Nanobody mutations against a DRBM domain-containing protein from Agaricomycetidae

The site on this fungal DRBM domain-containing protein posed a problem of mixed chemistry. Greasy side chains from helix and strand lay among charged ones, next to a basic loop, so a binder had to cover nonpolar surface without stranding the polar groups around it. All structures and binding effects here are model predictions, and experiments might show something different.

Target sequence: MAVLQRKNRSDALSWNESTGGPGHAPIWTCKCKIEGEVKGVGTAAHKQDARNIAAEEALKALIDSGWS

Starting nanobody (VHH): QVQLVESGGALVQPGGSLRLSCAASGFSISLGLMRWYRQAPGKEREWVAGMMIVFSDKSYEDSVKGRFTISRDDARNTVYLQMNSLKPEDTAVYYCNVVSRGNYWGQGTQVTVSS

This is the structural model for those sequences.
């Protein structure tokens, strides 16, 4: 039961990652989606920086909503 | 009251392995964003690995992919960084960071990879 519950929680998370801006200086936009809804958005020159920003925003949204 | 304590840093030869631990006290890591950072002498602190704990969503900086693995032990309220195939360029102080209700940092643990 506990293992299945954790796998179900991991299935709730998905990502959308894209680049934009001038071709010589791409900017990454990462969106952290929980249960299909965007809960955090990050933009940065490096993808992992953008992902970190998005993850932090999504976490704050989870905490504010009482997710646990 | 709230602490993160890193441990496990050591001097190792190239190709060696280490496991770093980050033990949290005063709060639960279960709904948190866990991250490992490192800072080499004369360089800025850089992100190494992260995990959204509740989702088991792990990510790694490109230079450590396939060599480092982040994990956790909820019962011990602890996060780990398994470092394999270590290289001299991995030499740094490694810091644990947790974002939850607050933003918490540990004191760092020294990893030195040298012949």
């Amino acid at each position: 039961m506990a293992v299945l519950q954790r796998k179900n929680r991991s299935d709730a998370l998905s990502w959308n990652e894209s680049t934009g801006g001038p071709g010589h200086a791409p900017i990454w936009t990462c969106k952290c989606k929980i249960e299909g809804e965007v809960k955090g958005v990050g933009t940065a020159a490096h993808k992992q920086d953008a992902r970190n920003i998005a993850a932090e925003e999504a976490l704050k949204a989870l905490i504010d909503s009482g997710w646990s | 009251q709230v602490q993160l304590v890193e441990s496990g840093g050591a001097l190792v030869q190239p190709g060696g392995s280490l496991r770093l631990s980050c033990a949290a006290s005063g709060f639960s890591i279960s709904l948190g964003l866990m991250r490992w950072y490192r800072q080499a002498p004369g360089k800025e602190r850089e992100w190494v690995a992260g995990m959204m704990i509740v989702f088991s969503d792990k990510s790694y900086e490109d230079s450590v992919k396939g060599r480092f693995t982040i994990s956790r032990d909820d019962a011990r309220n602890t996060v780990y960084l398994q470092m394999n195939s270590l290289k001299p360029e991995d030499t740094a102080v490694y810091y644990c960071n947790v974002v939850s209700r607050g933003n918490y940092w540990g004191q760092g643990t020294q990893v030195t990879v040298s012949s």

Residues are numbered sequentially along each chain, without an antibody numbering scheme. At the start, the binder's CDR1 and CDR3 lay along the target helix bearing A55, E56, L59 and I63, framework W47 met target Q48 and N52, and CDR2 reached the basic loop and the strand residues L13 and I34. Each mutant was made from the best design so far, called the reference, and compared with it.

Binding strength for G32->S, in CDR1, was predicted to be higher than for the starting design. Serine only grazed target L59, as glycine had. Binder M52 gained L59, while binder L33 lost target A55 and E56 and binder W47 lost target N52. These contacts did not explain the gain, though replacing a flexible glycine may have steadied the loop. This mutant became the reference.

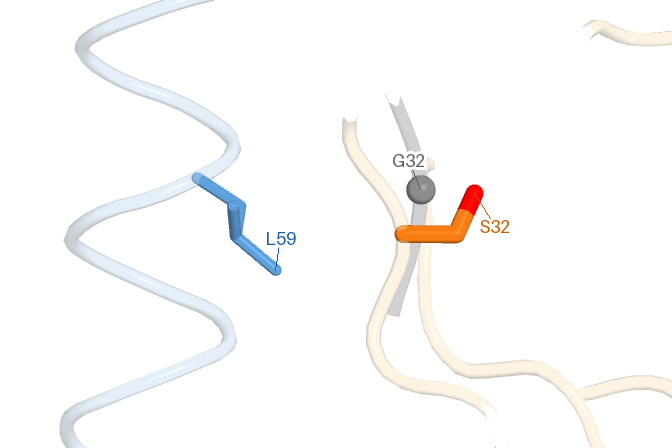
G32->S beside target L59, with the old side chain in gray, the new one in orange and target residues in blue. Each close-up shows one of several predicted models, with close polar atoms joined by dashes; a bond that most other predictions lack is treated as absent in the text.

Variant F55->M, in CDR2, was annotated as lowering predicted affinity. Phenylalanine had nestled among target L13, I34, L62 and W67. Methionine added R9 but no longer reached L62, and contacts shifted elsewhere too. A thin, flexible chain probably filled this hydrophobic pocket less well than a flat ring. F55 stayed.

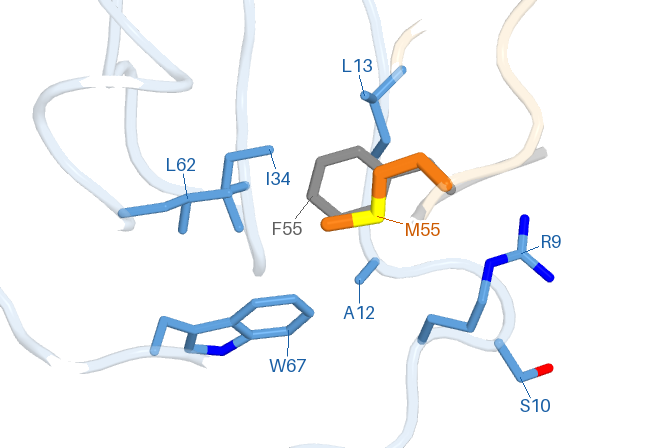
F55->M with target R9, S10, A12, L13, I34, L62 and W67.

I judged F55->L a heavy loser for predicted binding. The model could no longer place the binder with confidence, so no new contacts could be read. With two nonpolar replacements behind phenylalanine, the pocket appeared to need the ring's size and shape as well as its hydrophobicity.

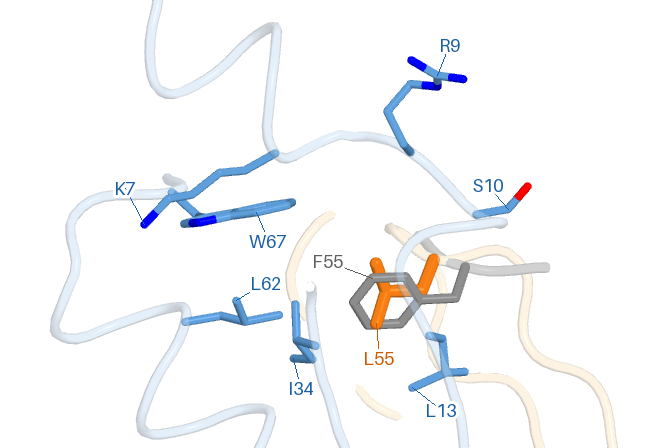
F55->L with target K7, R9, S10, L13, I34, L62 and W67.

With S30->T/V54->Q, binding rose, per the model. CDR1 position 30 had no stable contact before or after. In CDR2, valine had leaned on target K7 and shared a backbone hydrogen bond with R9, whereas glutamine only brushed R9, S10 and W67. Binder L31 regained target L59 and binder L33 regained A55 and E56, while binder M52 left L59. A polar side chain might suit the target's polar loop, but neither mutation was tested alone. Both entered the reference.

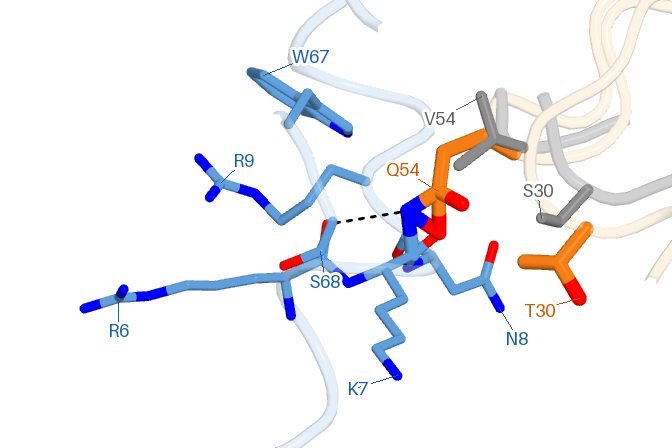
S30->T/V54->Q with target R6, K7, N8, R9, W67 and S68.

When introduced together, L31->I/D57->M severely impaired predicted binding and left no reliable pose. In CDR1, L31 had rested on target L59 and I63. In CDR2, D57 had touched target L13, hydrogen-bonded to W15 and formed a salt bridge with R51, polar bonds that methionine could not replace. Either mutation could have been responsible, and both were dropped.

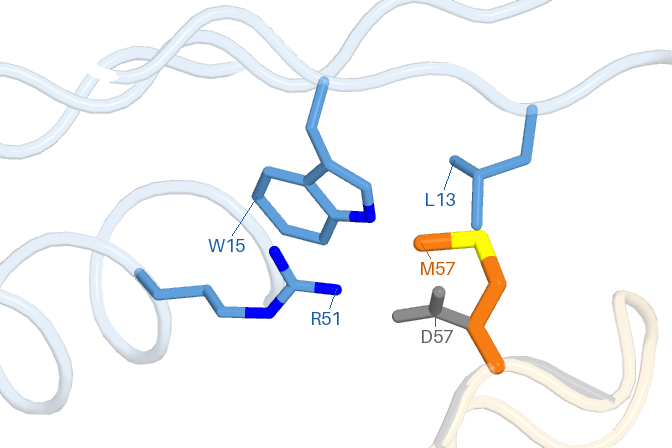
D57->M laid onto the earlier design's pose, with target L13, W15 and R51.

Predicted binding strength for L31->S came out far below the reference, and the binder's placement became uncertain. Serine is short and polar, so it presumably could not cover the helix residues L59 and I63 as leucine had. It was not kept.

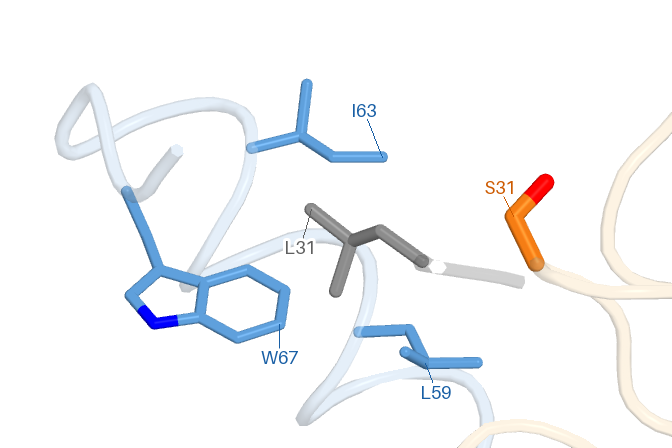
L31->S with target L59, I63 and W67.

Variant L31->Q was annotated as strongly affinity-lowering in the prediction. Glutamine made only glancing contact with target L59, W67 and S68, and lost I63. Since a longer polar residue also failed, this patch seemed to call for a nonpolar side chain, and L31 remained.

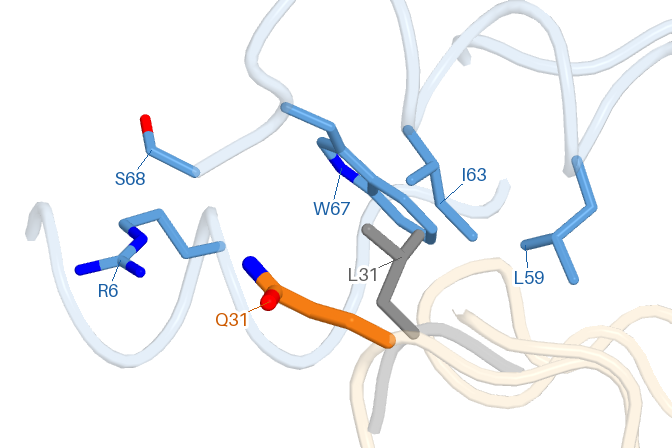
L31->Q with target R6, L59, I63, W67 and S68.

I counted L33->V, in CDR1, a loser for modelled binding by a wide margin. Leucine had lain against target A55 and E56. Valine met L59 instead, and binder M52 picked up target C32. The shorter, beta-branched side chain probably could not reach the same stretch of helix, so leucine stayed.

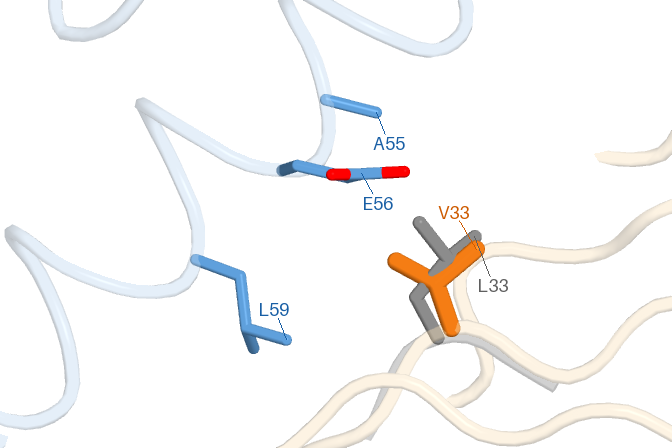
L33->V with target A55, E56 and L59.

On trying S32->A/V99->I, binding held about steady, per the model. Alanine skimmed target L59 as serine had. In CDR3, isoleucine kept valine's contact with target E56 but traded L59 for K60. Binder M52 gained L59, and binder S56 hydrogen-bonded to target N8. These conservative changes seemed tolerated as a pair, though opposing effects could have cancelled. The reference was unchanged.

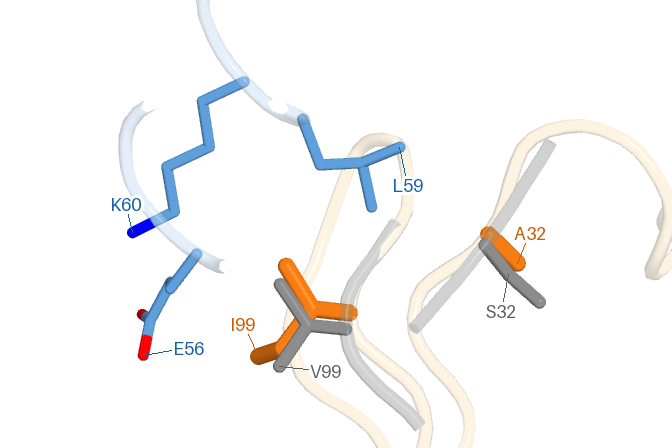
S32->A/V99->I with target E56, L59 and K60.

Introducing S32->D greatly weakened predicted binding, with no trustworthy complex to inspect. Serine had sat at the edge of target L59. A carboxylate there would likely give up water beside a hydrocarbon without gaining a partner, and the mutation was discarded.

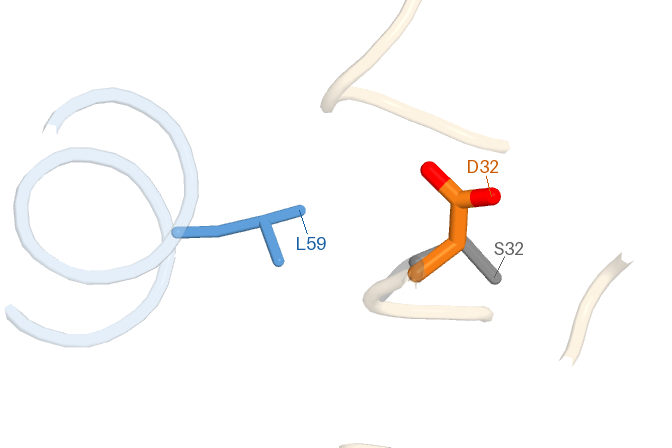
S32->D laid onto the earlier design's pose, with target L59.

Binding strength for R101->I, in CDR3, seemed far lower than the reference's in the model, which found no convincing pose. Arginine had lain against target I63, yet a hydrophobic replacement did not serve. The long, flexible stem or the charged tip may have mattered, but that contact could not say which. R101 was retained.

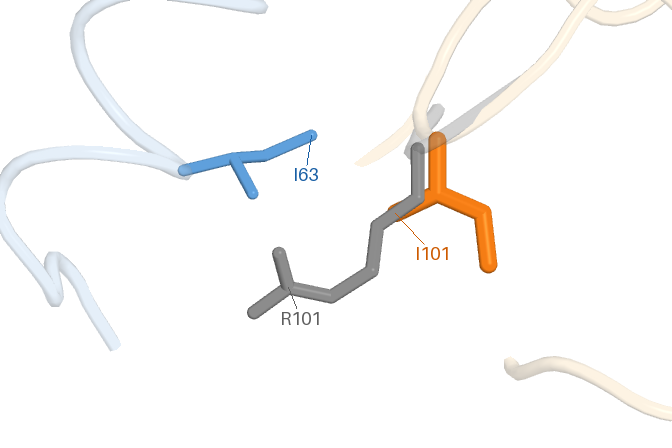
R101->I laid onto the earlier design's pose, with target I63.

Variant S32->G/S100->T was annotated as reducing computed affinity. Position 32 still grazed target L59. In CDR3, threonine kept serine's faint contacts with target L59 and I63 but not K60. Binder V99 lost target E56, while binder S56 gained a hydrogen bond to the target S10 backbone. The pair undid the earlier serine gain, but the two effects could not be separated here, and neither mutation was kept.

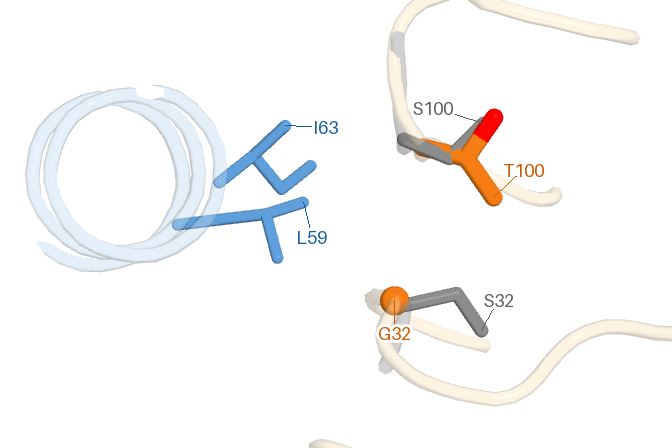
S32->G/S100->T with target L59 and I63.

I rated R35->V/D57->V a major loser for predicted binding, and the pose became unreliable. The mutant removed the salt bridge from CDR1 R35 to target E56 along with the one from D57 to target R51. Valine could replace neither, although their separate costs were unknown. Both charges stayed in the reference.

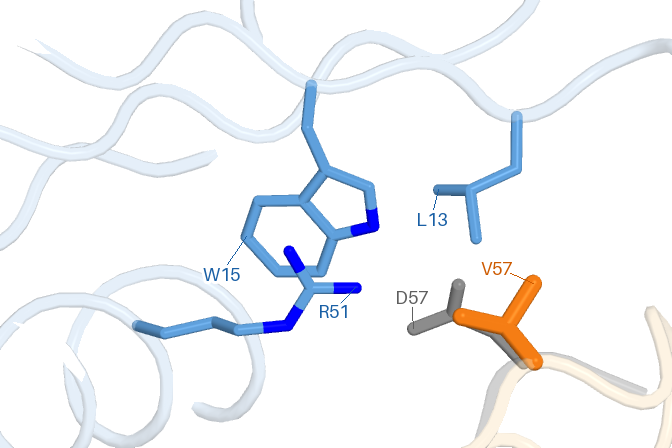
D57->V laid onto the earlier design's pose, with target L13, W15 and R51.

With D57->Q, modelled binding dropped sharply. Glutamine still touched target L13, but the hydrogen bond to W15 and the salt bridge to R51 were gone. This single mutation suggested that polarity was not enough and that the site wanted a short, negatively charged side chain. D57 remained.

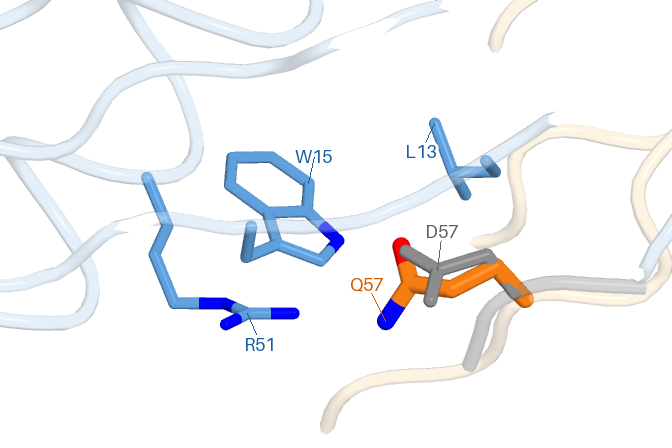
D57->Q with target L13, W15 and R51.

When introduced alone, S32->G badly impaired predicted binding. The light touch on target L59 persisted, but binder V99 again lost target E56. This fitted the idea that a small side chain at 32 supports the surrounding loops, so serine stayed. The drop exceeded that of S32->G/S100->T, hinting that threonine had partly compensated.

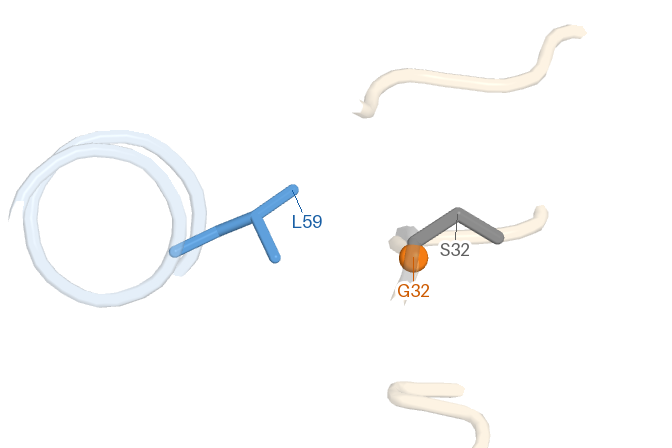
S32->G with target L59.

Binding strength for S56->N, in CDR2, was computed to be above that of the reference. Serine had made no lasting contact, whereas asparagine lightly met target N8 and S10, and binder Q54 gained a hydrogen bond to target W67. The longer amide may have helped seat CDR2 against the polar loop. This mutant became the reference.

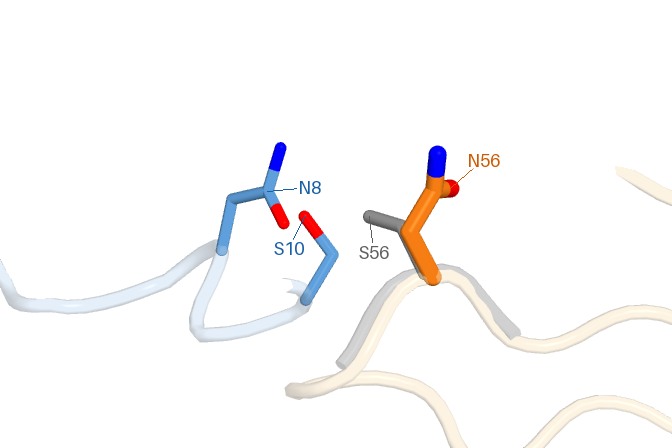
S56->N with target N8 and S10.

Variant I53->W, in CDR2, was annotated as lowering predicted affinity steeply. Isoleucine had just brushed target K7, and tryptophan found no stable partner. Binder Q54 lost its backbone hydrogen bond and packing with target R9, as well as its bond to W67. New contacts from binder R35 to target N52 and between the backbones of binder N56 and target S10 did not compensate. The bulky ring probably displaced CDR2, and it was rejected.

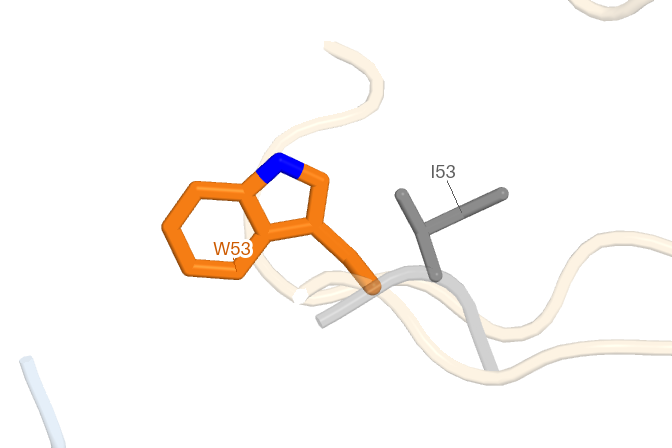
I53->W, with no target residue close enough to be drawn.

I called D57->Y a heavy loser for predicted binding, and the model gave no dependable placement. Tyrosine can hydrogen-bond, but it lacks the charge to pair with target R51 and was probably too large for aspartate's place beside L13 and W15. D57 stayed again.

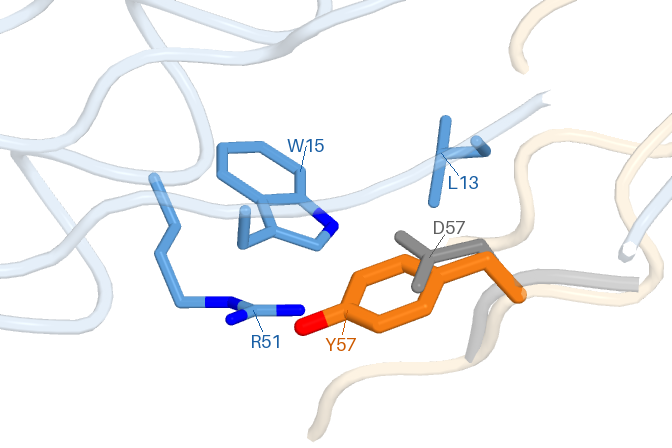
D57->Y laid onto the earlier design's pose, with target L13, W15 and R51.

On trying S32->A/I53->F, binding fell steeply, per the model. Alanine still grazed target L59, while phenylalanine lost isoleucine's light contact with K7. Binder N56 engaged target S10, but binder Q54 again lost its hold on R9 and binder W47 left target N52. The resemblance to I53->W, and the earlier tolerance of S32->A in a pair, pointed to the ring without isolating it. Neither mutation was kept.

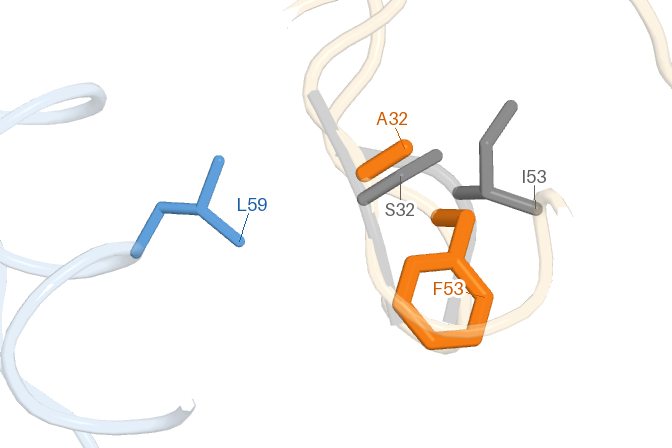
S32->A/I53->F with target L59.

The best design overall carried S30->T/G32->S/V54->Q/S56->N. It was predicted to bind far better than the start, with a confidently modelled interface.

Final sequence: QVQLVESGGALVQPGGSLRLSCAASGFSITLSLMRWYRQAPGKEREWVAGMMIQFNDKSYEDSVKGRFTISRDDARNTVYLQMNSLKPEDTAVYYCNVVSRGNYWGQGTQVTVSS

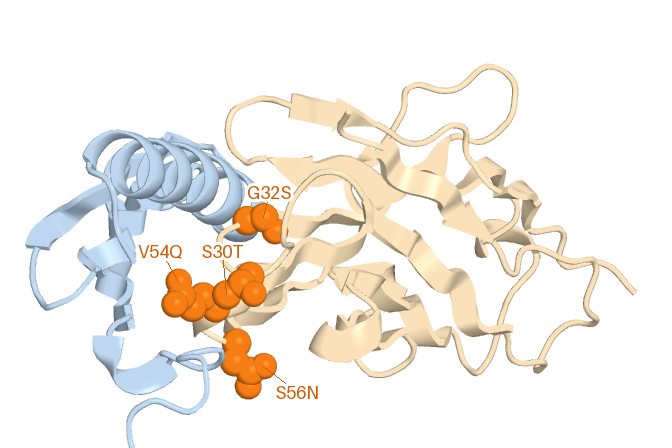
The final complex, with the target in pale blue, the binder in pale orange and the side chains that differ from the start as orange spheres.

The predictions favored a binder with well-fitted nonpolar anchors: phenylalanine at 55 in the pocket of target L13, I34, L62 and W67, leucine at 31 over L59, I63 and W67, and leucine at 33 against A55 and E56. They favored aspartate at 57, paired with target R51 and W15, and arginine at 101 beside I63. Binder R35 bridged to target E56 in the final design, though it was never mutated alone.

Around these anchors, the predictions favored serine at 32 and asparagine at 56. Glutamine at 54, which arrived together with T30, ended up hydrogen-bonded to target W67 and to the backbone at R6 and R9. They disfavored methionine or leucine at 55, polar residues at 31, a shorter side chain at 33, uncharged residues at 57, isoleucine at 101, glycine or aspartate at 32, and aromatic bulk at 53.